The target is small ribosomal subunit protein bS16 from the Microgenomates group.

Target sequence: MSVRIRLKRVGKKDRATYRIIAIDKREKRDGKALDTIGFYDPTLNPNKVQFDQKKLDRWVSHGAIISDSVRQIIKA

Starting minibinder: GLEEFKALLSDEEKKVYDAVKAVANGKMSKADFKKVVPIIVDFMKETKVKDPDEVSSKQIQSFLDRVQKNAPGVSRSTAKHALIVALADND

Modelled complex:
């Protein structure tokens, strides 16, 4: 099983908000997440990023790969 | 205006417009928004990246350099989040 940390859209049509999720690489974008790590709201000023660092570290220590897009939004 | 600009876009490009508009609100001018949307669309066509899972940090940096050159009023942070949202919202 190859796990990716990536974004999943969860907001309404005119309000794009996202969960940061752990998911099997082979699952489609709207596929079932293994875990929810955080939340991203790009519509706010400044952008809102909240995530559980302990969960993220745990997944990464077990081989999960963070997508570069997620890396860019969690980099302060 | 923006309505006329949007009317010239394909359905796929309109998705980029809609996604970026939410990020752009209060963060870039209408003029800069009209510049940034085509740059994102061109990026997606040139790289063939349609999924945020497939974009690299190097590609993101190249995109940001292009925005800085063509729309210098747009901060790198705003441009970065606009690209990520456009890719993440693209189905």
């Amino acid at each position: 099983m190859s796990v990716r940390i990536r974004l999943k859209r969860v907001g309404k049509k005119d309000r794009a908000t996202y969960r940061i999720i752990a998911i099997d690489k082979r699952e489609k974008r709207d596929g079932k997440a293994l875990d929810t790590i955080g939340f991203y709201d790009p519509t706010l000023n400044p952008n809102k990023v909240q995530f559980d660092q302990k969960k993220l570290d745990r997944w990464v220590s077990h081989g999960a790969i963070i997508s570069d897009s997620v890396r860019q939004i969690i980099k302060a | 205006g923006l309505e006329e600009f949007k009317a010239l876009l394909s359905d796929e490009e309109k998705k980029v417009y809609d996604a970026v508009k939410a990020v752009a609100n209060g963060k870039m001018s209408k003029a800069d928004f009209k510049k940034v949307v085509p740059i994102i669309v061109d990026f997606m066509k040139e790289t063939k990246v349609k999924d945020p899972d497939e974009v690299s940090s190097k590609q993101i940096q190249s995109f940001l350099d292009r925005v800085q050159k063509n729309a210098p009023g747009v901060s790198r942070s705003t441009a970065k989040h606009a690209l990520i949202v456009a890719l993440a919202d693209n189905d």

Every structure and outcome here comes from a computer prediction, and none has been measured in a laboratory.

## Round 1

The binder's Ile60 and Lys80 both rest against target Gln72, and Lys80 also hydrogen-bonds to its backbone. Which way does I60Y+K80Q move predicted binding?

Sharply downward, so the starting design remains the incumbent. The variant cannot be placed reliably on the target. A bulky tyrosine may crowd Gln72, though either mutation could be responsible.

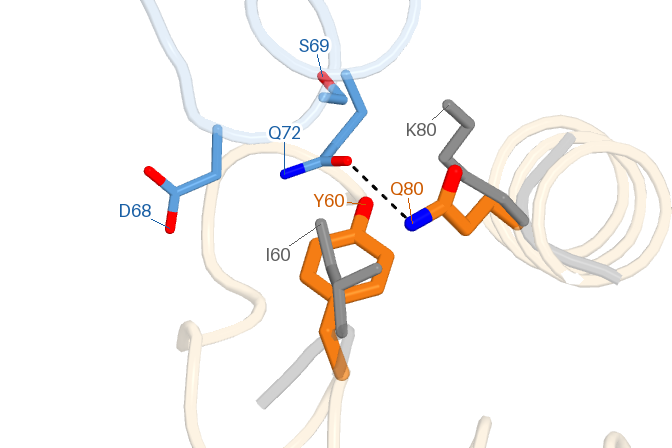
I60Y+K80Q near target Asp68, Ser69 and Gln72, with old side chains gray, new ones orange and target residues blue. These views use one predicted model apiece and draw its polar contacts as dashes; the description keeps to bonds found in a majority of the models.

## Round 2

Binder Val55 grazes target Asp68 and Ser69, while Ile60 and Lys80 flank target Gln72. Is predicted binding gained or reduced with V55R+I60N+K80A?

Neither; it is about the same, and the incumbent stays. Asn60 hydrogen-bonds to target Asp68, while Arg55 and Ala80 make only glancing contact. Binder Asp51 trades its salt bridge with target Arg29 for one with Arg4, and backbone hydrogen bonds to target Asp68 and Ser69 disappear. Gains and losses may cancel.

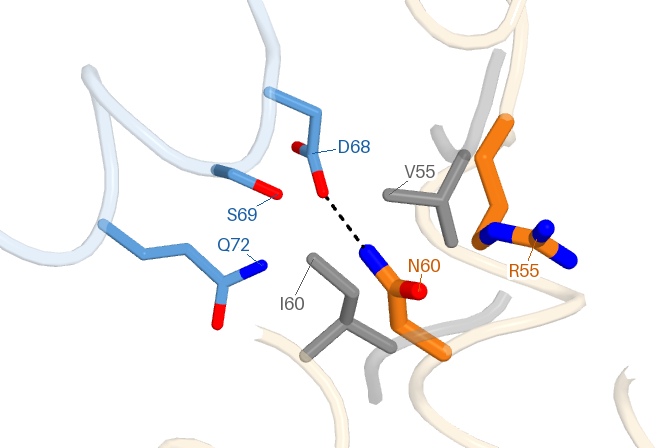
V55R and I60N with target Asp68, Ser69 and Gln72.

## Round 3

Binder Lys27 hydrogen-bonds to target Asn47 and the backbone of Pro42 and Leu44. Binder Pro52 meets target Arg29 and Ser69, close to Val55. True or false: K27I+P52R+V55F costs the binder some predicted binding?

True, binding is expected to weaken. The binder shifts, Ile27 has no lasting contact, Arg52 skims target Asp68 and Phe55 leans on it. Isoleucine's side chain cannot donate hydrogen bonds, which may explain part of the loss.

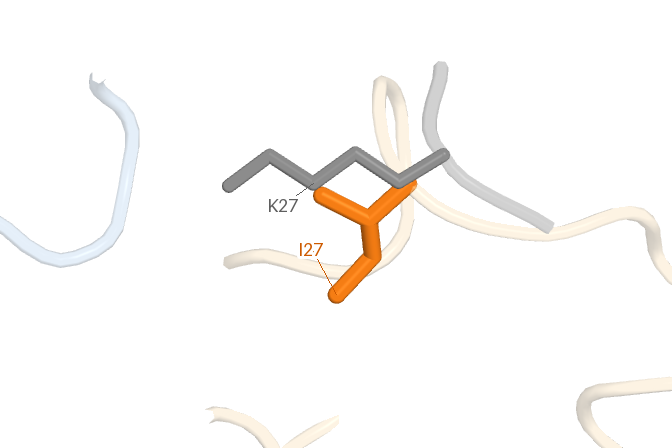
K27I, with the old binder laid onto the new pose and no target residue near enough to draw.

## Round 4

Binder Ala22 brushes target Thr43, Lys50 has no regular partner, and Ile84 sits against target Ser69 and Ile73. What is the verdict on A22V+K50E+I84L?

Unfavorable: predicted binding is much weaker, with no dependable binding arrangement. Leucine branches differently from isoleucine and might fit poorly beside target Ile73, but the mutations cannot be separated.

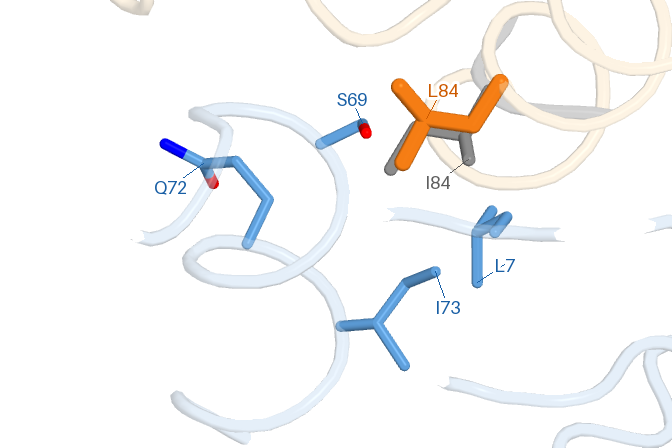
I84L with target Leu7, Ser69, Gln72 and Ile73.

## Round 5

Binder Lys27 holds the target's Pro42 loop, Asp51 forms a salt bridge with target Arg29, and Val55 grazes target Asp68 and Ser69. In which direction does K27L+D51K+V55S take predicted binding?

Downward. The binder shifts, none of the new side chains keeps a contact, and binder Asp53 loses target Arg6. Leucine cannot reproduce lysine's hydrogen bonds, and Lys51 would plausibly be repelled by Arg29.

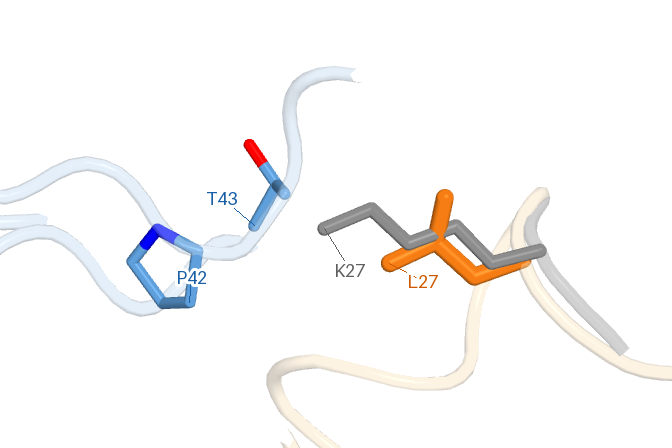
K27L near target Pro42 and Thr43, with the old binder laid onto the new pose.

## Round 6

Pro52, in a binder loop, lies against target Arg29 and hydrogen-bonds through its backbone to target Ser69. Does P52L gain or reduce predicted binding?

It reduces it greatly, leaving the binder's placement uncertain. Proline restricts the backbone, so it probably shapes this loop to present the neighboring Asp51 and Asp53 to the target's arginines.

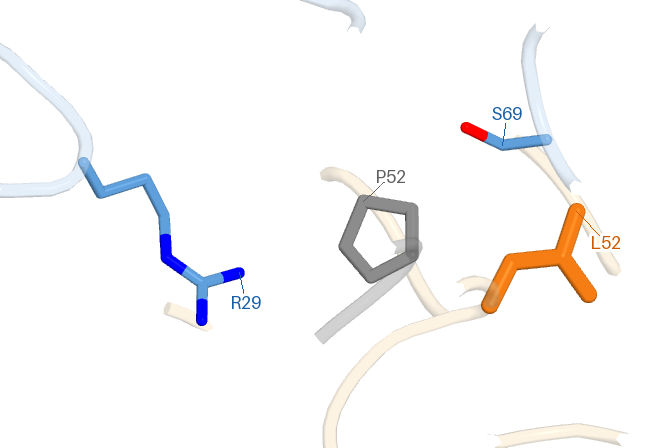
P52L with target Arg29 and Ser69.

## Round 7

Binder Val23 touches target Pro42, Lys27 bonds to the same target loop, and Val55 lies at the edge of target Asp68 and Ser69. True or false: V23Y+K27A+V55I sacrifices predicted binding?

True, and the loss is large. No trustworthy complex emerges. Alanine removes the lysine's hydrogen bonds and tyrosine may crowd Pro42, though neither is tested alone.

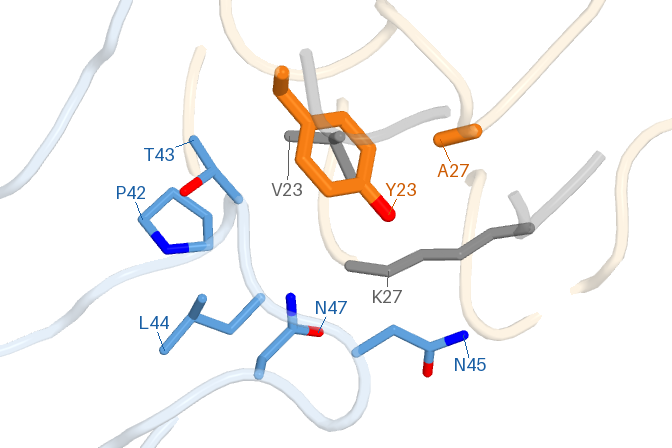
V23Y and K27A beside the target loop from Pro42 to Asn47.

## Round 8

Binder Asp51 pairs with target Arg29 in a salt bridge. What is the verdict on D51E?

Unfavorable: weaker predicted binding. Glu51 keeps the salt bridge and also rests against Arg29, so the contacts do not explain the decline. Its extra length and flexibility may suit the loop less well.

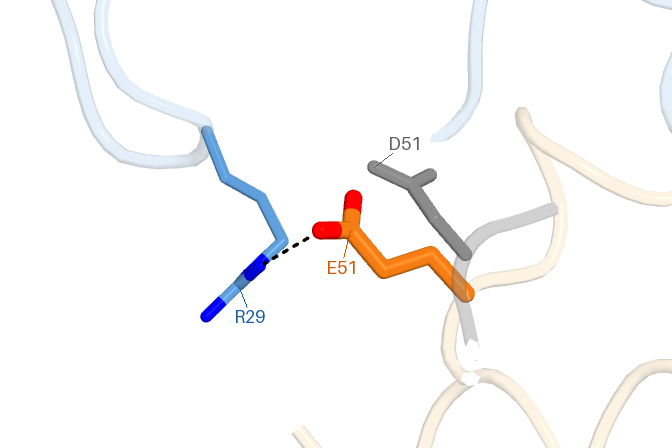
D51E with target Arg29.

## Round 9

Ala22, in the binder's second helix, only brushes target Thr43. Which way does predicted binding go with A22L?

Upward, and this variant becomes the incumbent. Leu22 reaches target Asp14 and settles against it. The longer nonpolar side chain probably covers loop surface that alanine leaves open.

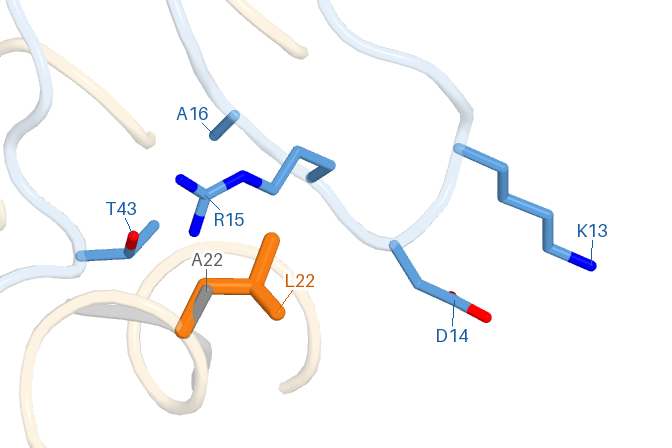
A22L with target Lys13, Asp14, Ala16 and Thr43.

## Round 10

Binder Leu64 and Asn90 have no persistent target contacts. Binder His81 hydrogen-bonds to target Tyr40 and Asn47 and touches Ile73. Is predicted binding gained or reduced with L64K+H81D+N90Q?

Gained, by a wide margin, and all three mutations enter the incumbent. Lys64 hydrogen-bonds to target Gln72, Asp81 keeps the bonds to Tyr40 and Asn47 while touching Pro42 instead of Ile73, and Gln90 stays free. Binder Val85 now meets target Ala16, while binder Lys80 loses its backbone bond to Gln72. Lysine's reach and aspartate's compact hydrogen-bond acceptor may both help, but the credit belongs to the combination.

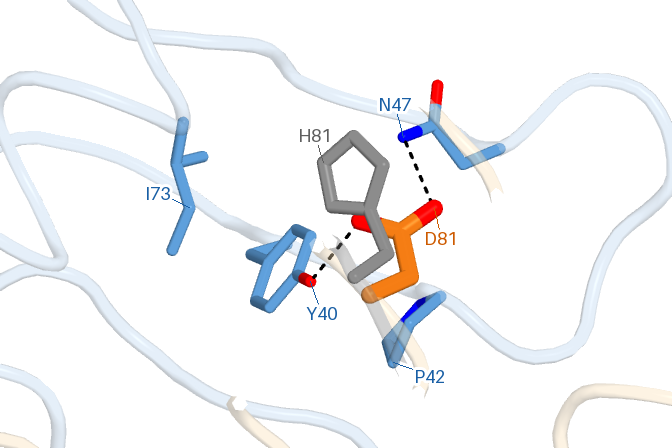
H81D with target Tyr40, Pro42, Asn47 and Ile73.

## Round 11

Binder Lys27 bonds to the backbone of target Pro42 and Leu44, Val55 grazes target Asp68 and Ser69, and Ile84 covers target Ser69 and Ile73. True or false: K27R+V55M+I84L gives up predicted binding?

True, a great deal of it, and no convincing placement is found. I84L also appears in the unsuccessful round 4, which casts suspicion on it without isolating it.

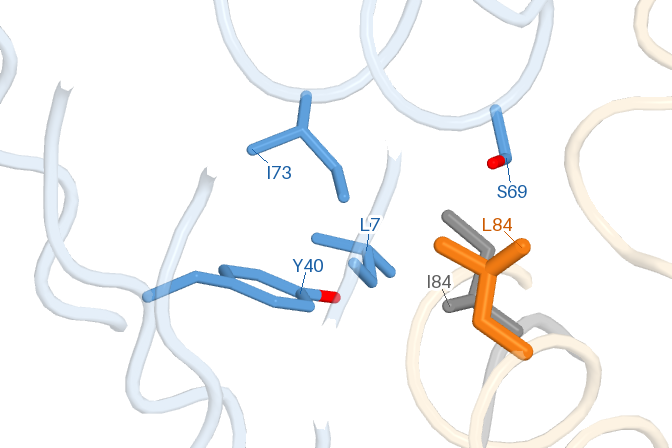
I84L near target Leu7, Tyr40, Ser69 and Ile73, with the variant laid onto the earlier design's pose.

## Round 12

Binder Leu22 rests on target Asp14, Lys64 hydrogen-bonds to target Gln72, and Asp81 to target Tyr40 and Asn47. What is the verdict on L22M+K64T+D81M?

Unfavorable: much weaker predicted binding. Met22 spreads across target Asp14, Arg15 and Ala16, but Thr64 loses contact and Met81 keeps only Pro42. The vanished hydrogen bonds at 64 and 81 probably outweigh the added contact.

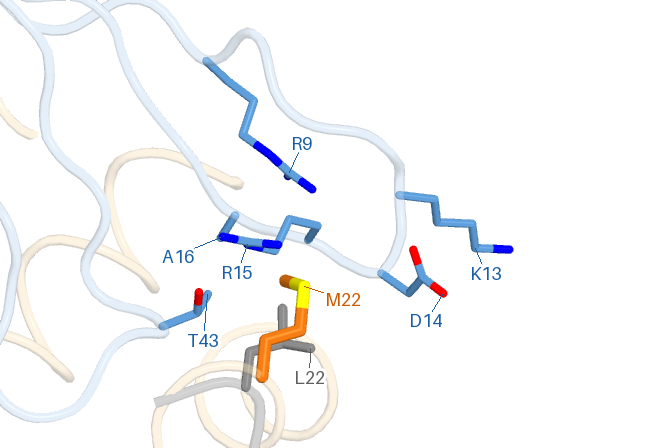
L22M with target Asp14, Arg15 and Ala16.

## Round 13

Binder Leu22 touches target Asp14, and binder Asp89 forms a salt bridge with target Arg9. In which direction does L22F+D89N send predicted binding?

Downward. Phe22 still lies against Asp14, while the uncharged Asn89 merely skims target Arg9 and Lys13. Binder Ser57 also loses its hydrogen bond to target Gln72. Either the rigid ring or the missing charge could be at fault.

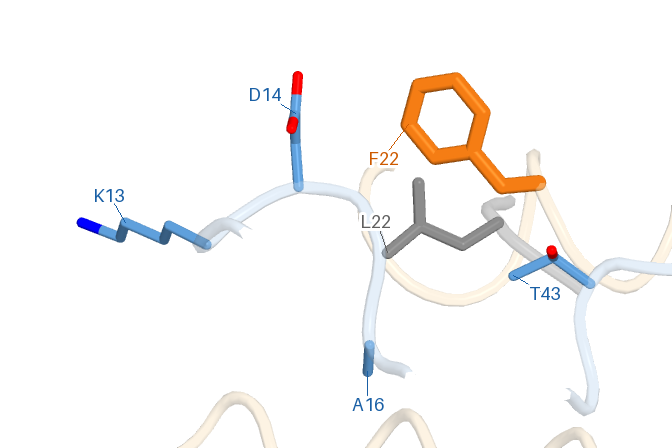
L22F with target Lys13, Asp14, Ala16 and Thr43.

## Round 14

Binder Lys27 bonds to the backbone of target Pro42 and Leu44, Gln61 hydrogen-bonds to target Gln72, and Asp89 pairs with target Arg9. Does K27R+Q61N+D89N gain or reduce predicted binding?

Neither; it is essentially unchanged, and the incumbent stands. Arg27 bonds to Pro42 but not Leu44, Asn61 keeps the bond to Gln72, and Asn89 gives up the salt bridge. That bridge therefore seems dispensable.

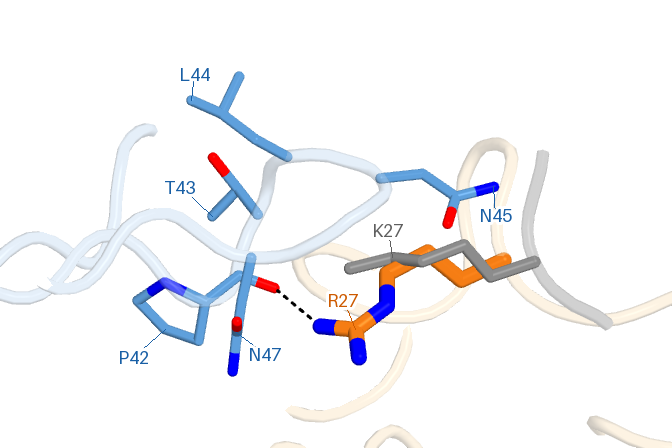
K27R beside the target loop from Pro42 to Asn47.

## Round 15

The incumbent's Gln61 still bonds to target Gln72, and its Asp89 to target Arg9. True or false: Q61N+D89N costs some predicted binding?

False; binding is predicted to improve, and this is the new incumbent. Asn61 retains the bond to Gln72, Asn89 only grazes target Lys13, and binder Ser57 loses a hydrogen bond to target Asp68. These contacts do not account for the gain.

Round 14 differs only by K27R, so lysine is favored at 27, perhaps because it also reaches Leu44. This result also makes Phe22 the likelier liability in round 13.

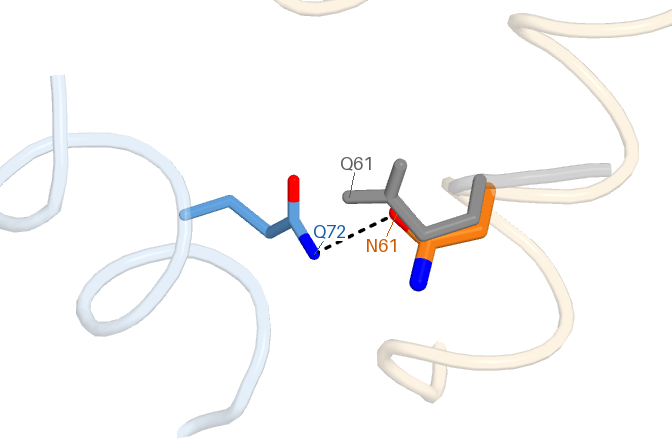
Q61N with target Gln72.

## Round 16

Binder Val55 sits lightly beside target Asp68 and Ser69, and Asp91 has no regular partner. What is the verdict on V55R+D91N?

Unfavorable: predicted binding falls steeply. Arg55 leans on target Asp68 and makes backbone hydrogen bonds with Asp68 and Arg71, while Asn91 brushes target Arg29. As in round 2, binder Asp51 switches from target Arg29 to Arg4, and binder Pro52 loses its bond to target Ser69. Arg55 may displace the loop, a cost that other mutations possibly offset in that earlier round.

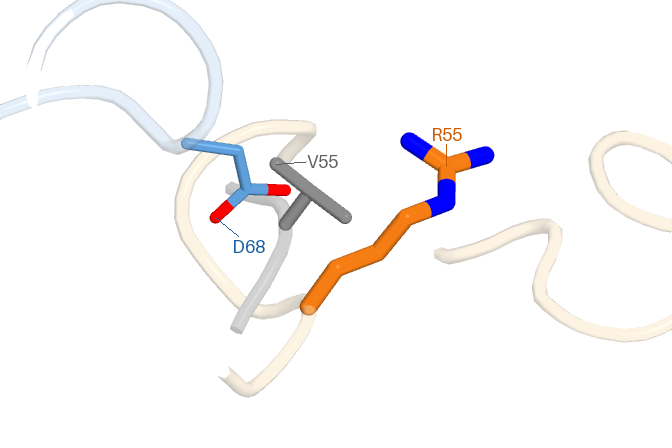
V55R with target Asp68, the old binder laid onto the new pose.

## Round 17

Binder Leu22 lies against target Asp14. Which way does L22H shift predicted binding?

Sharply downward. His22 makes only faint contact with Asp14 and target Thr43. Although histidine could in principle pair with aspartate, this site seems to prefer leucine's nonpolar shape to a polar ring.

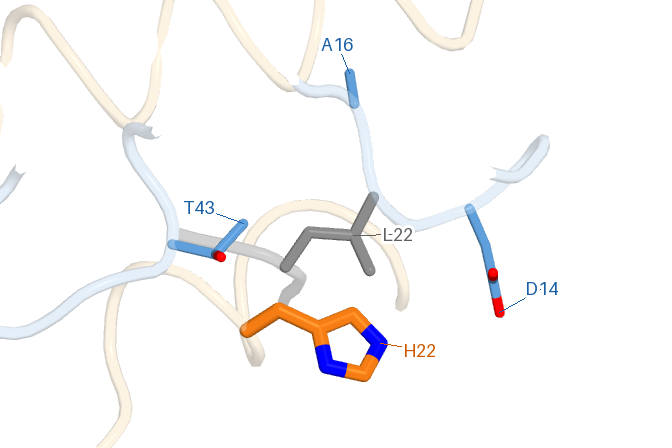
L22H with target Asp14, Ala16 and Thr43.

## Round 18

Binder Lys27 bonds to the backbone of target Pro42 and Leu44, and Lys80 rests against target Gln72. Is predicted binding gained or reduced with K27Q+K80S?

Greatly reduced. Gln27 bonds to Leu44 but not Pro42. Ser80 still touches Gln72, but binder Ser57 and Asn61 lose their hydrogen bonds to it. Looser holds at both sites probably contribute.

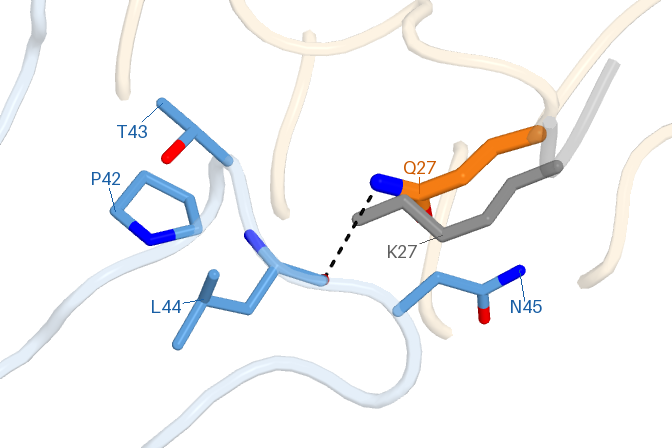
K27Q with target Pro42, Thr43, Leu44 and Asn45.

## What the target wants

The best design overall comes from round 15 and carries A22L+Q61N+L64K+H81D+D89N+N90Q. It is predicted to bind far better than the start, with a confidently modelled interface.

Final sequence: GLEEFKALLSDEEKKVYDAVKLVANGKMSKADFKKVVPIIVDFMKETKVKDPDEVSSKQINSFKDRVQKNAPGVSRSTAKDALIVALANQD

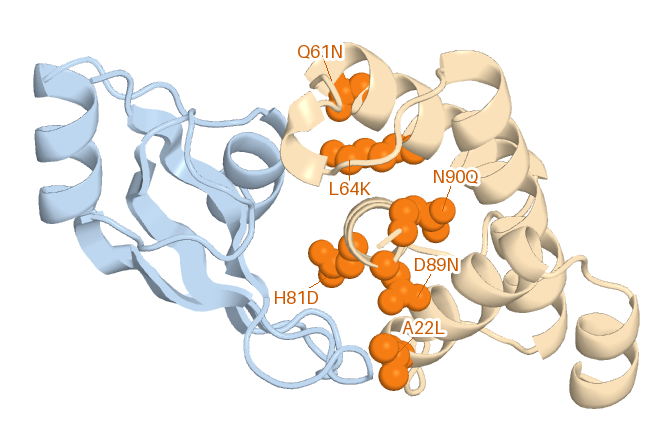
The final complex, with the target pale blue, the binder pale orange and side chains that differ from the start as orange spheres.

Along the target's Pro42 loop, the predictions favor lysine at binder position 27 to hydrogen-bond with the backbone, and a compact acceptor, Asp81, for target Tyr40 and Asn47. Around target Gln72 they favor polar partners in binder Ser57, Asn61 and Lys64, supported by Ile60 and Lys80. Opposite target Arg29 and Arg6, they favor short acidic residues at binder positions 51 and 53, with Pro52 between them.

Nonpolar side chains complete the modelled interface: binder Leu22 against target Asp14, Ile84 against Ser69 and Ile73, Val85 against Ala16 and Pro42, and Ala88 against Tyr18. The salt bridge from binder position 89 appears unnecessary.

The predictions argue most directly against His22, Glu51, Leu52 and Arg27 in the binder, whose effects are isolated. Evidence from combined mutations also discourages Phe22, nonpolar residues at 27 or 81, Lys51, Arg55 and Leu84. A new contact seems worth having only when the existing hydrogen bonds and loop geometry can accommodate it.